A tryptophan on a short helix marks this site on the DUF2493 domain-containing protein of Flavilitoribacter nigricans. Nearby lie a leucine and methionine patch, a loop with paired tyrosines, and several charged side chains. The binder is a 65-residue miniprotein that meets them with two helices. All structures and binding outcomes here are computed, not measured.

Target: MPGRRTVSNYDKKNLPFFSSMKLLITGSRAIAEIEANFTRLANEITSRYPNVSILLHGGARGADQLADRFARVHGLAVQVIRPDYQYYPEKLAPLMRNTELVELADAVVAFYGPKSKTGGTWDTVKKALAKNIPVTELFADGTVRHTPARLSLF

Starting binder: MSSERKEKVMKRLEKFQKSVFDELLQLTQANVEDGDDLKKKMEFIEWLMKHLKLIKEAMEKLKKQ

The two are predicted to dock like this:
């Protein structure tokens, strides 16, 4: 079977019955790319976001590679946005890239590292919360926090 | 760097700068009602201040190109 991750924007527009559900996977580059971490991520995605159609990530090591593997295993389309080091300083480019990813996302899974200064991942989560989309946070101690989108009563 | 791309980068930096200023203001005006995350709040403030400097430096460099 050919690669299952290549779906053009045109092909998505020809599926009127389903809206595209884009799930951003973000997190620490310090996350070890081992089976335990993959299983943990995979279980959360399959249980909470079974209707995901496109997986978004930043192309970095760690959490991003676990996300890429999940897309390969499940035949999901993947969209990768890498940092733009031509126009942004080295320390800012990943943060600006994460902002672009949040702009595309319908939901976010954030995988925090064990040692991380969680500022970059935390910044991404805060932007997603401000966008009022669901956020699922996987903490290094094994706990999970899910923040659903708030319902507008008016 | 093309003029169009420079403008897009500047606008994104300006948006990030405003977001950082707004968050710092909100955090410094809010009382810590629940102390369980005070340390995380302080770490986030430090992260914001560090990156505010980086954003300002990037914007100044971009203006000179």
């Amino acid at each position: 079977m050919p690669g299952r991750r290549t779906v053009s924007n045109y092909d998505k527009k020809n599926l009127p019955f389903f809206s595209s559900m884009k799930l951003l996977i973000t997190g620490s580059r310090a996350i070890a790319e081992i089976e335990a971490n993959f299983t943990r991520l995979a279980n959360e995605i399959t249980s909470r976001y079974p209707n995901v159609s496109i997986l978004l990530h930043g192309g970095a090591r760690g959490a991003d590679q676990l996300a890429d593997r999940f897309a390969r295993v499940h035949g999901l389309a993947v969209q990768v946005i890498r940092p733009d080091y031509q126009y942004y300083p080295e320390k800012l480019a990943p943060l600006m890239r994460n902002t672009e990813l949040v702009e595309l996302a319908d939901a976010v899974v954030a995988f925090y590292g064990p040692k991380s200064k969680t500022g970059g991942t935390w910044d991404t989560v805060k932007k997603a919360l401000a966008k009022n989309i669901p956020v699922t946070e996987l903490f290094a101690d094994g706990t999970v926090r899910h923040t659903p989108a708030r319902l507008s009563l008016f | 760097m093309s003029s169009e791309r420079k403008e897009k980068v500047m606008k994104r930096l300006e948006k990030f700068q405003k977001s950082v200023f707004d968050e710092l203001l909100q955090l410094t005006q809010a009382n810590v009602e629940d102390g369980d995350d005070l340390k995380k709040k302080m770490e986030f403030i430090e992260w914001l201040m560090k990156h505010l400097k980086l954003i300002k430096e990037a914007m100044e460099k971009l203006k000179k190109q």

Each variant is compared with the parent, the best design so far. Swaps are always in the binder.

## Variant 1: K40→E

K40, on the binder's second helix, rests against target W122. Reversing its charge leaves predicted affinity essentially unchanged, and the parent stays. E40 only grazes target K117, and the lysine's contact appears dispensable.

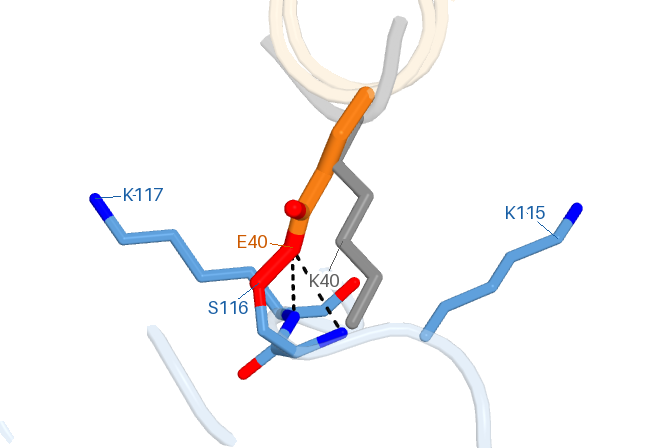
K40→E near target K115, S116 and K117, with the old binder overlaid on the new pose (old side chain gray, new orange, target blue). Throughout, dashed lines are the polar contacts of just the one model drawn; a bond that most other predictions lack is treated as absent in the text.

## Variant 2: R12→Y

On the first helix, R12 lies against target E100 and forms a salt bridge with E103. Tyrosine is predicted to destabilize the complex and is dropped. No reliable pose emerges, but a neutral ring plausibly suits these carboxylates less than a cation does.

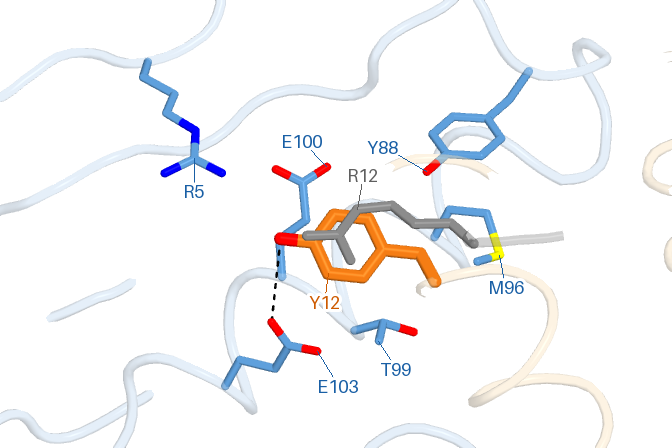
R12→Y among target Y88, M96, E100 and E103.

## Variant 3: L13→F

Binder L13 leans on target Y88. With phenylalanine, predicted affinity is lower, so leucine stays. The pose is uncertain; the ring may be too bulky for the space.

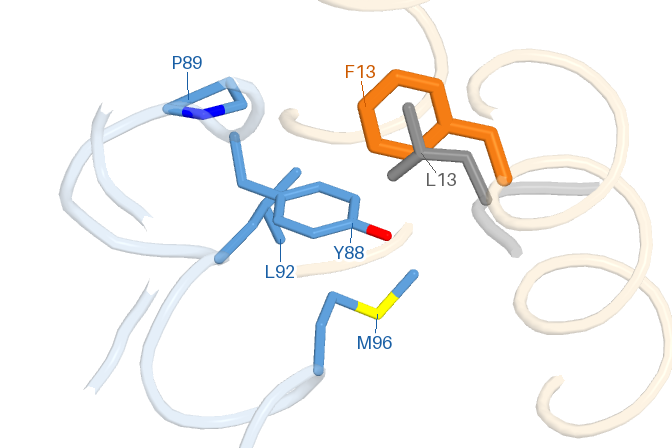
L13→F beside target Y88, L92 and M96.

## Variant 4: R12→H, F16→K and E23→Q

Along the first helix, R12 pairs with target E103, F16 covers L95 and M96, and E23 pairs with K126. Together the swaps are predicted to diminish binding sharply, and all are discarded. No trustworthy pose results. Charge over a hydrophobic patch could be costly, but no swap can be singled out.

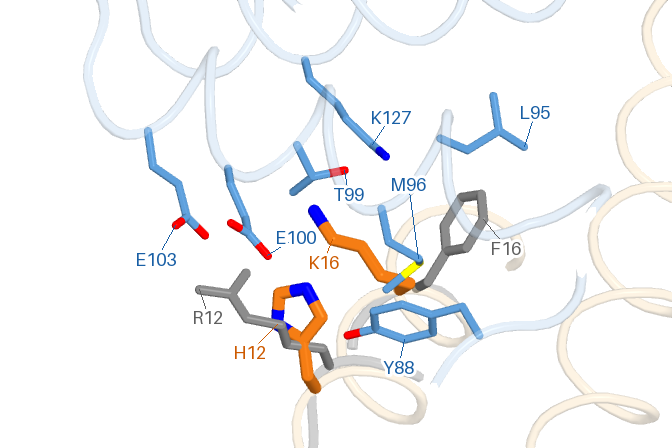
R12→H and F16→K near target L95, M96, E100 and E103, overlaid on the parent's pose.

## Variant 5: L54→K

L54, on the second helix, nestles against target K91 and L92. Predicted affinity is far lower with lysine, and the parent stands. The variant cannot be placed with confidence, but it probably trades hydrophobic contact for repulsion from K91.

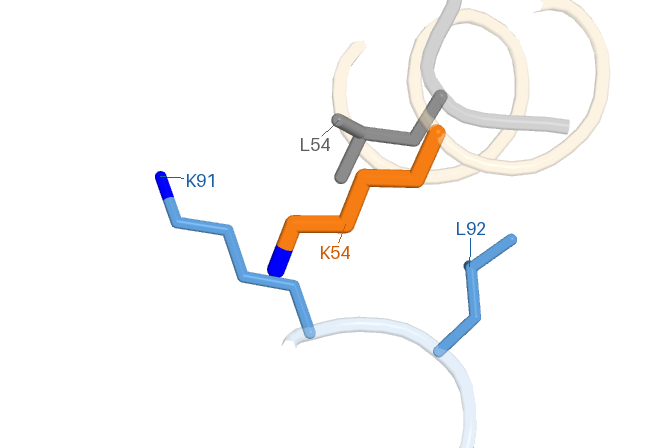
L54→K beside target K91 and L92, overlaid on the parent's pose.

## Variant 6: R12→M, K40→R and L54→A

The original residues touch target E100 and E103, W122, and K91 and L92, respectively. This combination is predicted to destabilize the complex and is set aside. Its pose is unresolved, and either the lost charge at 12 or the smaller side chain at 54 could contribute.

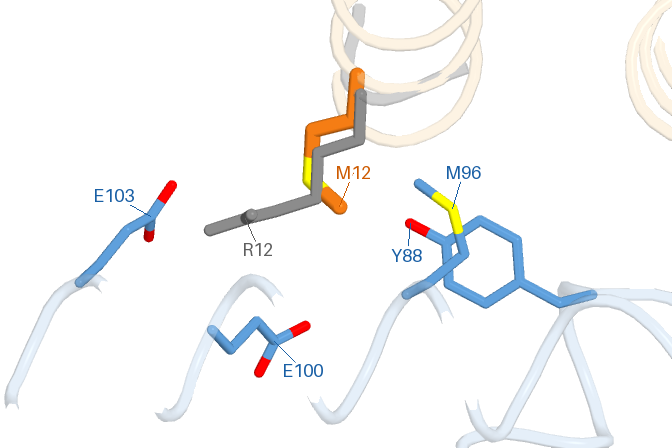
R12→M near target Y88, M96, E100 and E103, overlaid on the parent's pose.

## Variant 7: F44→Q

F44, on the second helix, lies against target W122 and K126. Glutamine is predicted to boost binding greatly, and this variant becomes the parent. Q44 only brushes T118, W122 and K126, while binder L13 now reaches M96 and F16 reaches K127. Binder R12 also comes near the target's like-charged R5. Removing the ring may let the first helix settle more closely.

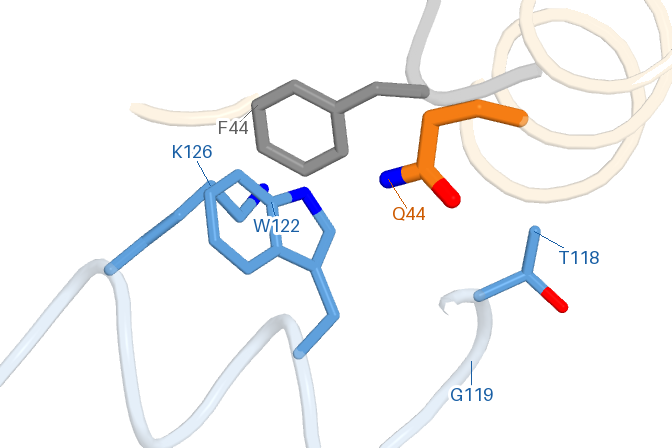
F44→Q beside target T118, W122 and K126.

## Variant 8: L13→V

Binder L13 now spans target Y88 and M96. Shortening it to valine is predicted to diminish binding, so leucine is retained. V13 keeps Y88 but loses M96. Since phenylalanine also fared poorly, the position seems to favor leucine's size and shape.

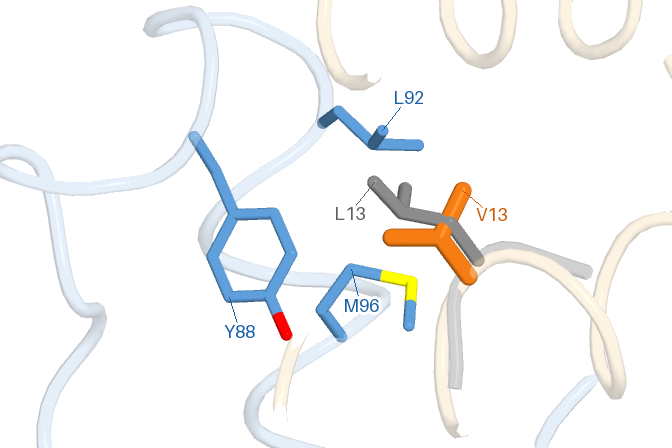
L13→V beside target Y88, L92 and M96.

## Variant 9: W47→F

W47, on the second helix, sits against target L95, G119 and D123. Phenylalanine is predicted to destabilize the complex severely and is not kept. No dependable pose is found. Glycine leaves room for a broad ring, which the smaller phenyl group may not fill.

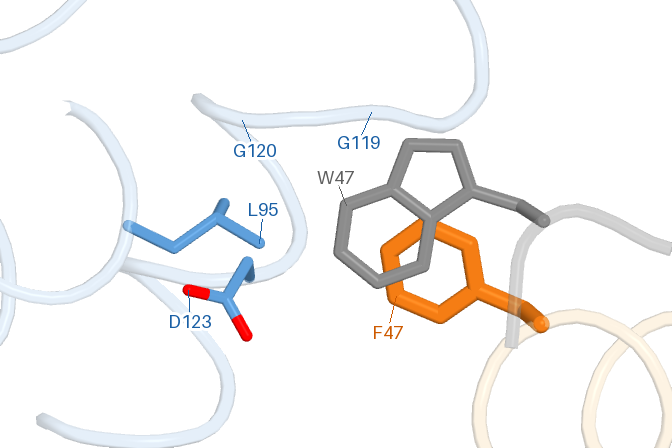
W47→F against target L95, G119, G120 and D123.

## Variant 10: R12→K

Binder R12 contacts target E100 and bridges to E103, but also lies close to target R5. Predicted affinity is higher with lysine, which is carried forward. K12 touches Y88, M96 and E100 only lightly, without the salt bridge. Both the close approach to target R5 and another, between binder R5 and target R4, disappear. Lysine may ease repulsion while keeping positive charge near the glutamates.

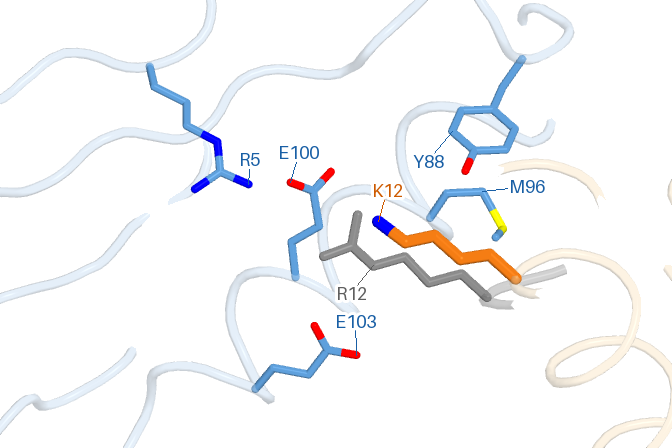
R12→K among target R5, Y88, M96, E100 and E103.

## Variant 11: F16→Y

Binder F16 contacts target L95, M96 and K127. Adding a hydroxyl lowers predicted affinity, and the parent is unchanged. Y16 keeps those partners, adds L92 and hydrogen-bonds to D123, so the contacts do not explain the loss.

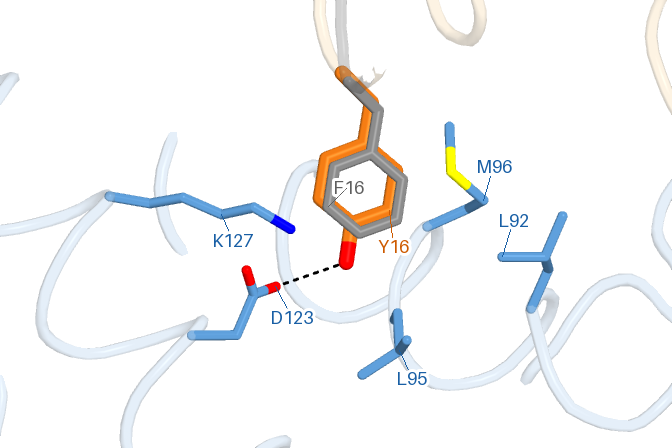
F16→Y among target L92, L95, M96, D123 and K127.

## Variant 12: R5→Q, L54→F and I55→F

Binder R5 lies along target Y87 and hydrogen-bonds to it, L54 meets K91 and L92, and I55 meets L92. The three swaps are predicted to diminish binding greatly, and none is adopted. The pose is doubtful. Two rings might crowd L92, though losing the arginine could matter as well.

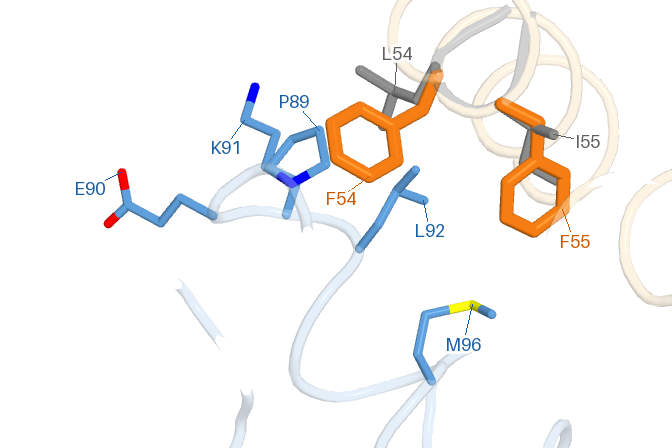
L54→F and I55→F near target P89, K91 and L92, overlaid on the parent's pose.

## Variant 13: W47→F

This swap returns in the parent carrying K12, where W47 still contacts target L95, G119 and D123. Predicted affinity is again far lower, and tryptophan remains. The pose is again unreliable, which supports a need for the larger ring.

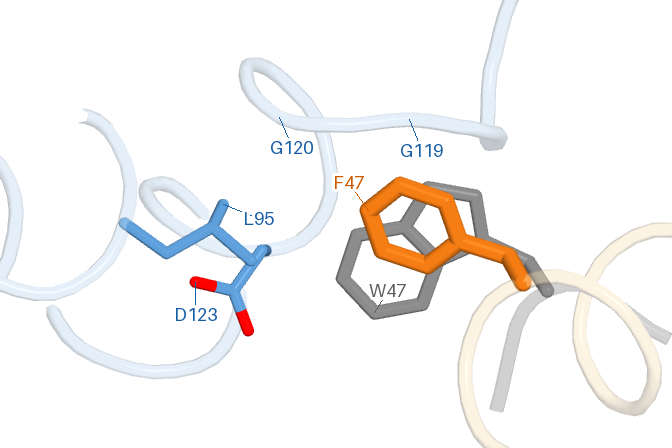
W47→F beside target L95, G119, G120 and D123.

## Variant 14: E43→K

E43, on the second helix, just skims target S116 and T118. Lysine is predicted to neither stabilize nor destabilize the complex appreciably, so the parent stays. K43 has no persistent target contact, suggesting a peripheral position.

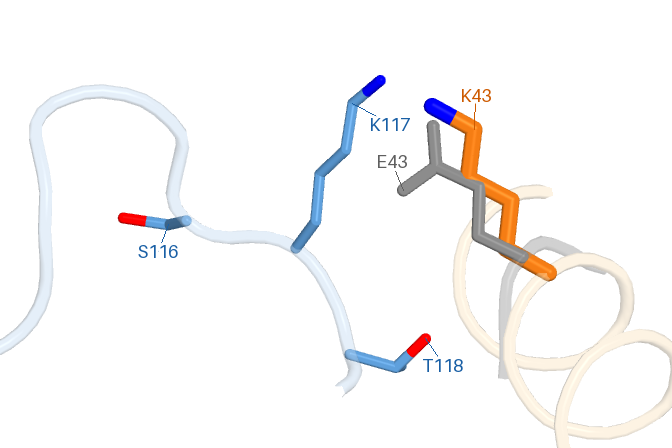
E43→K near target S116, K117 and T118.

## Variant 15: F16→Y, K40→E and K50→E

In the parent, F16 contacts target L95, M96 and K127, K40 grazes T118, and K50 sits near the like-charged K91. The trio is predicted to stabilize the complex and forms the new parent.

Y16 keeps the old contacts and hydrogen-bonds to D123, E40 forms a salt bridge with K117, and E50 lightly touches K91. Binder Q44 gains a hydrogen bond to the K117 backbone, and W47 extends to T118 and W122. Better charge matching is a plausible cause, but the credit cannot be divided: in earlier parents Y16 alone was unfavorable and E40 alone neutral, and E50 is untested by itself.

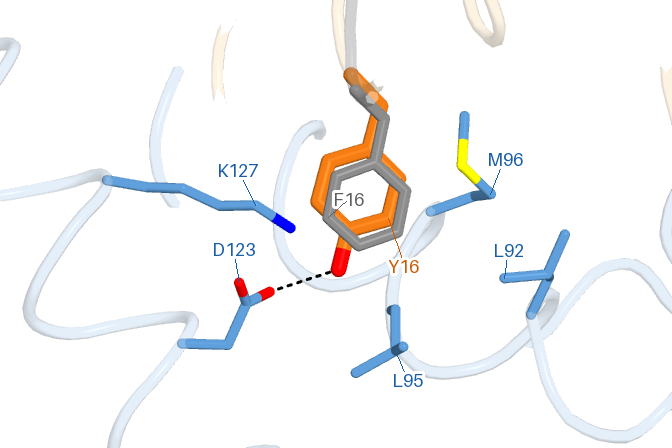
F16→Y among target L95, M96, D123 and K127.

## Variant 16: K12→L

Binder K12 makes only glancing contact with target Y88, M96 and E100. Leucine is predicted to diminish binding steeply, so lysine stays. L12 brushes Y88, M96 and E103. Elsewhere, binder Y16 gains L92, but W47 loses T118 and L54 loses L92. As with tyrosine here, the missing positive charge is a likely cause, since attraction can act without tight contact.

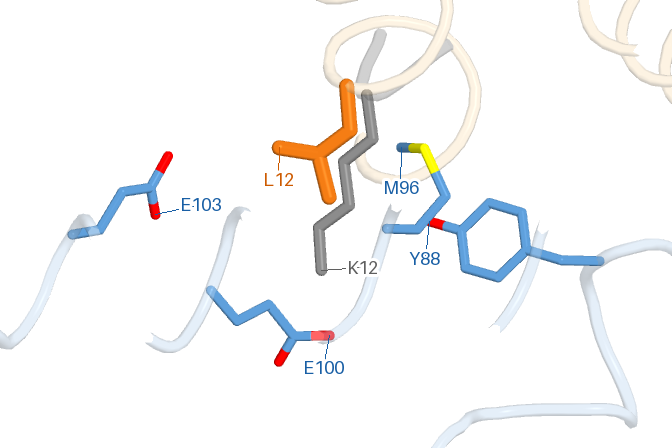
K12→L near target Y88, M96, E100 and E103.

## Variant 17: E23→N

Binder E23 rests against target K126 and forms a salt bridge with it. Asparagine raises predicted affinity and is kept. N23 still touches K126, and binder Q26 now hydrogen-bonds to that lysine. The shorter side chain may make room for Q26, while an exposed salt bridge often contributes little.

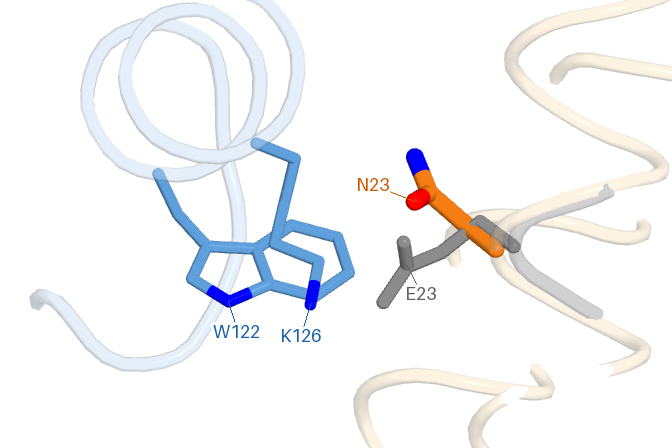
E23→N beside target W122 and K126.

## What the target favors

Variant 17 is the best design overall, carrying R12→K, F16→Y, E23→N, K40→E, F44→Q and K50→E. Its modelled interface is confident, and its predicted affinity is far higher than the starting binder's.

Final binder: MSSERKEKVMKKLEKYQKSVFDNLLQLTQANVEDGDDLKEKMEQIEWLMEHLKLIKEAMEKLKKQ

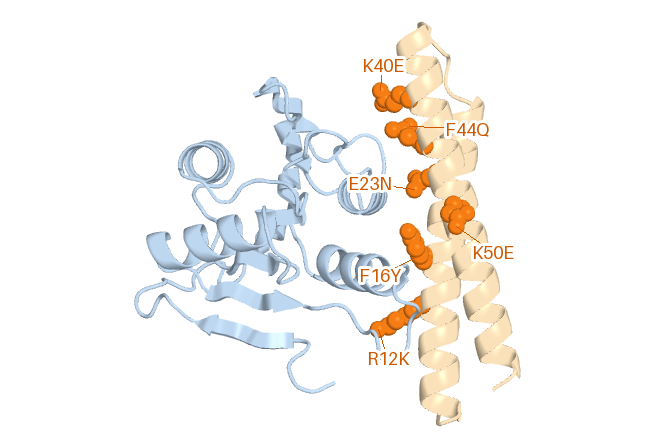
The final complex, with the target pale blue, the binder pale orange and the changed side chains as orange spheres.

The predictions favor a hydrophobic center with closely fitting side chains: tryptophan at binder position 47 over target L95 and G119, leucine at 13 between Y88 and M96, and leucine at 54 against K91 and L92. An aromatic ring at 16 covers L95 and M96, with tyrosine favored only alongside E40 and E50. Binder R5 and V9 on the target's tyrosine loop, I55 on L92, and K15 paired with E103 also contribute contacts, though none is tested alone.

Around this center, the predictions favor polar residues: glutamine at 44 beside target W122, lysine at 12 near the glutamates, and asparagine at 23 beside K126. Glutamates at 40 and 50 face target K117 and K91, with support only from the combined swap. The choices to avoid are phenylalanine at 44 or 47, phenylalanine or valine at 13, lysine at 54, and an uncharged side chain at 12.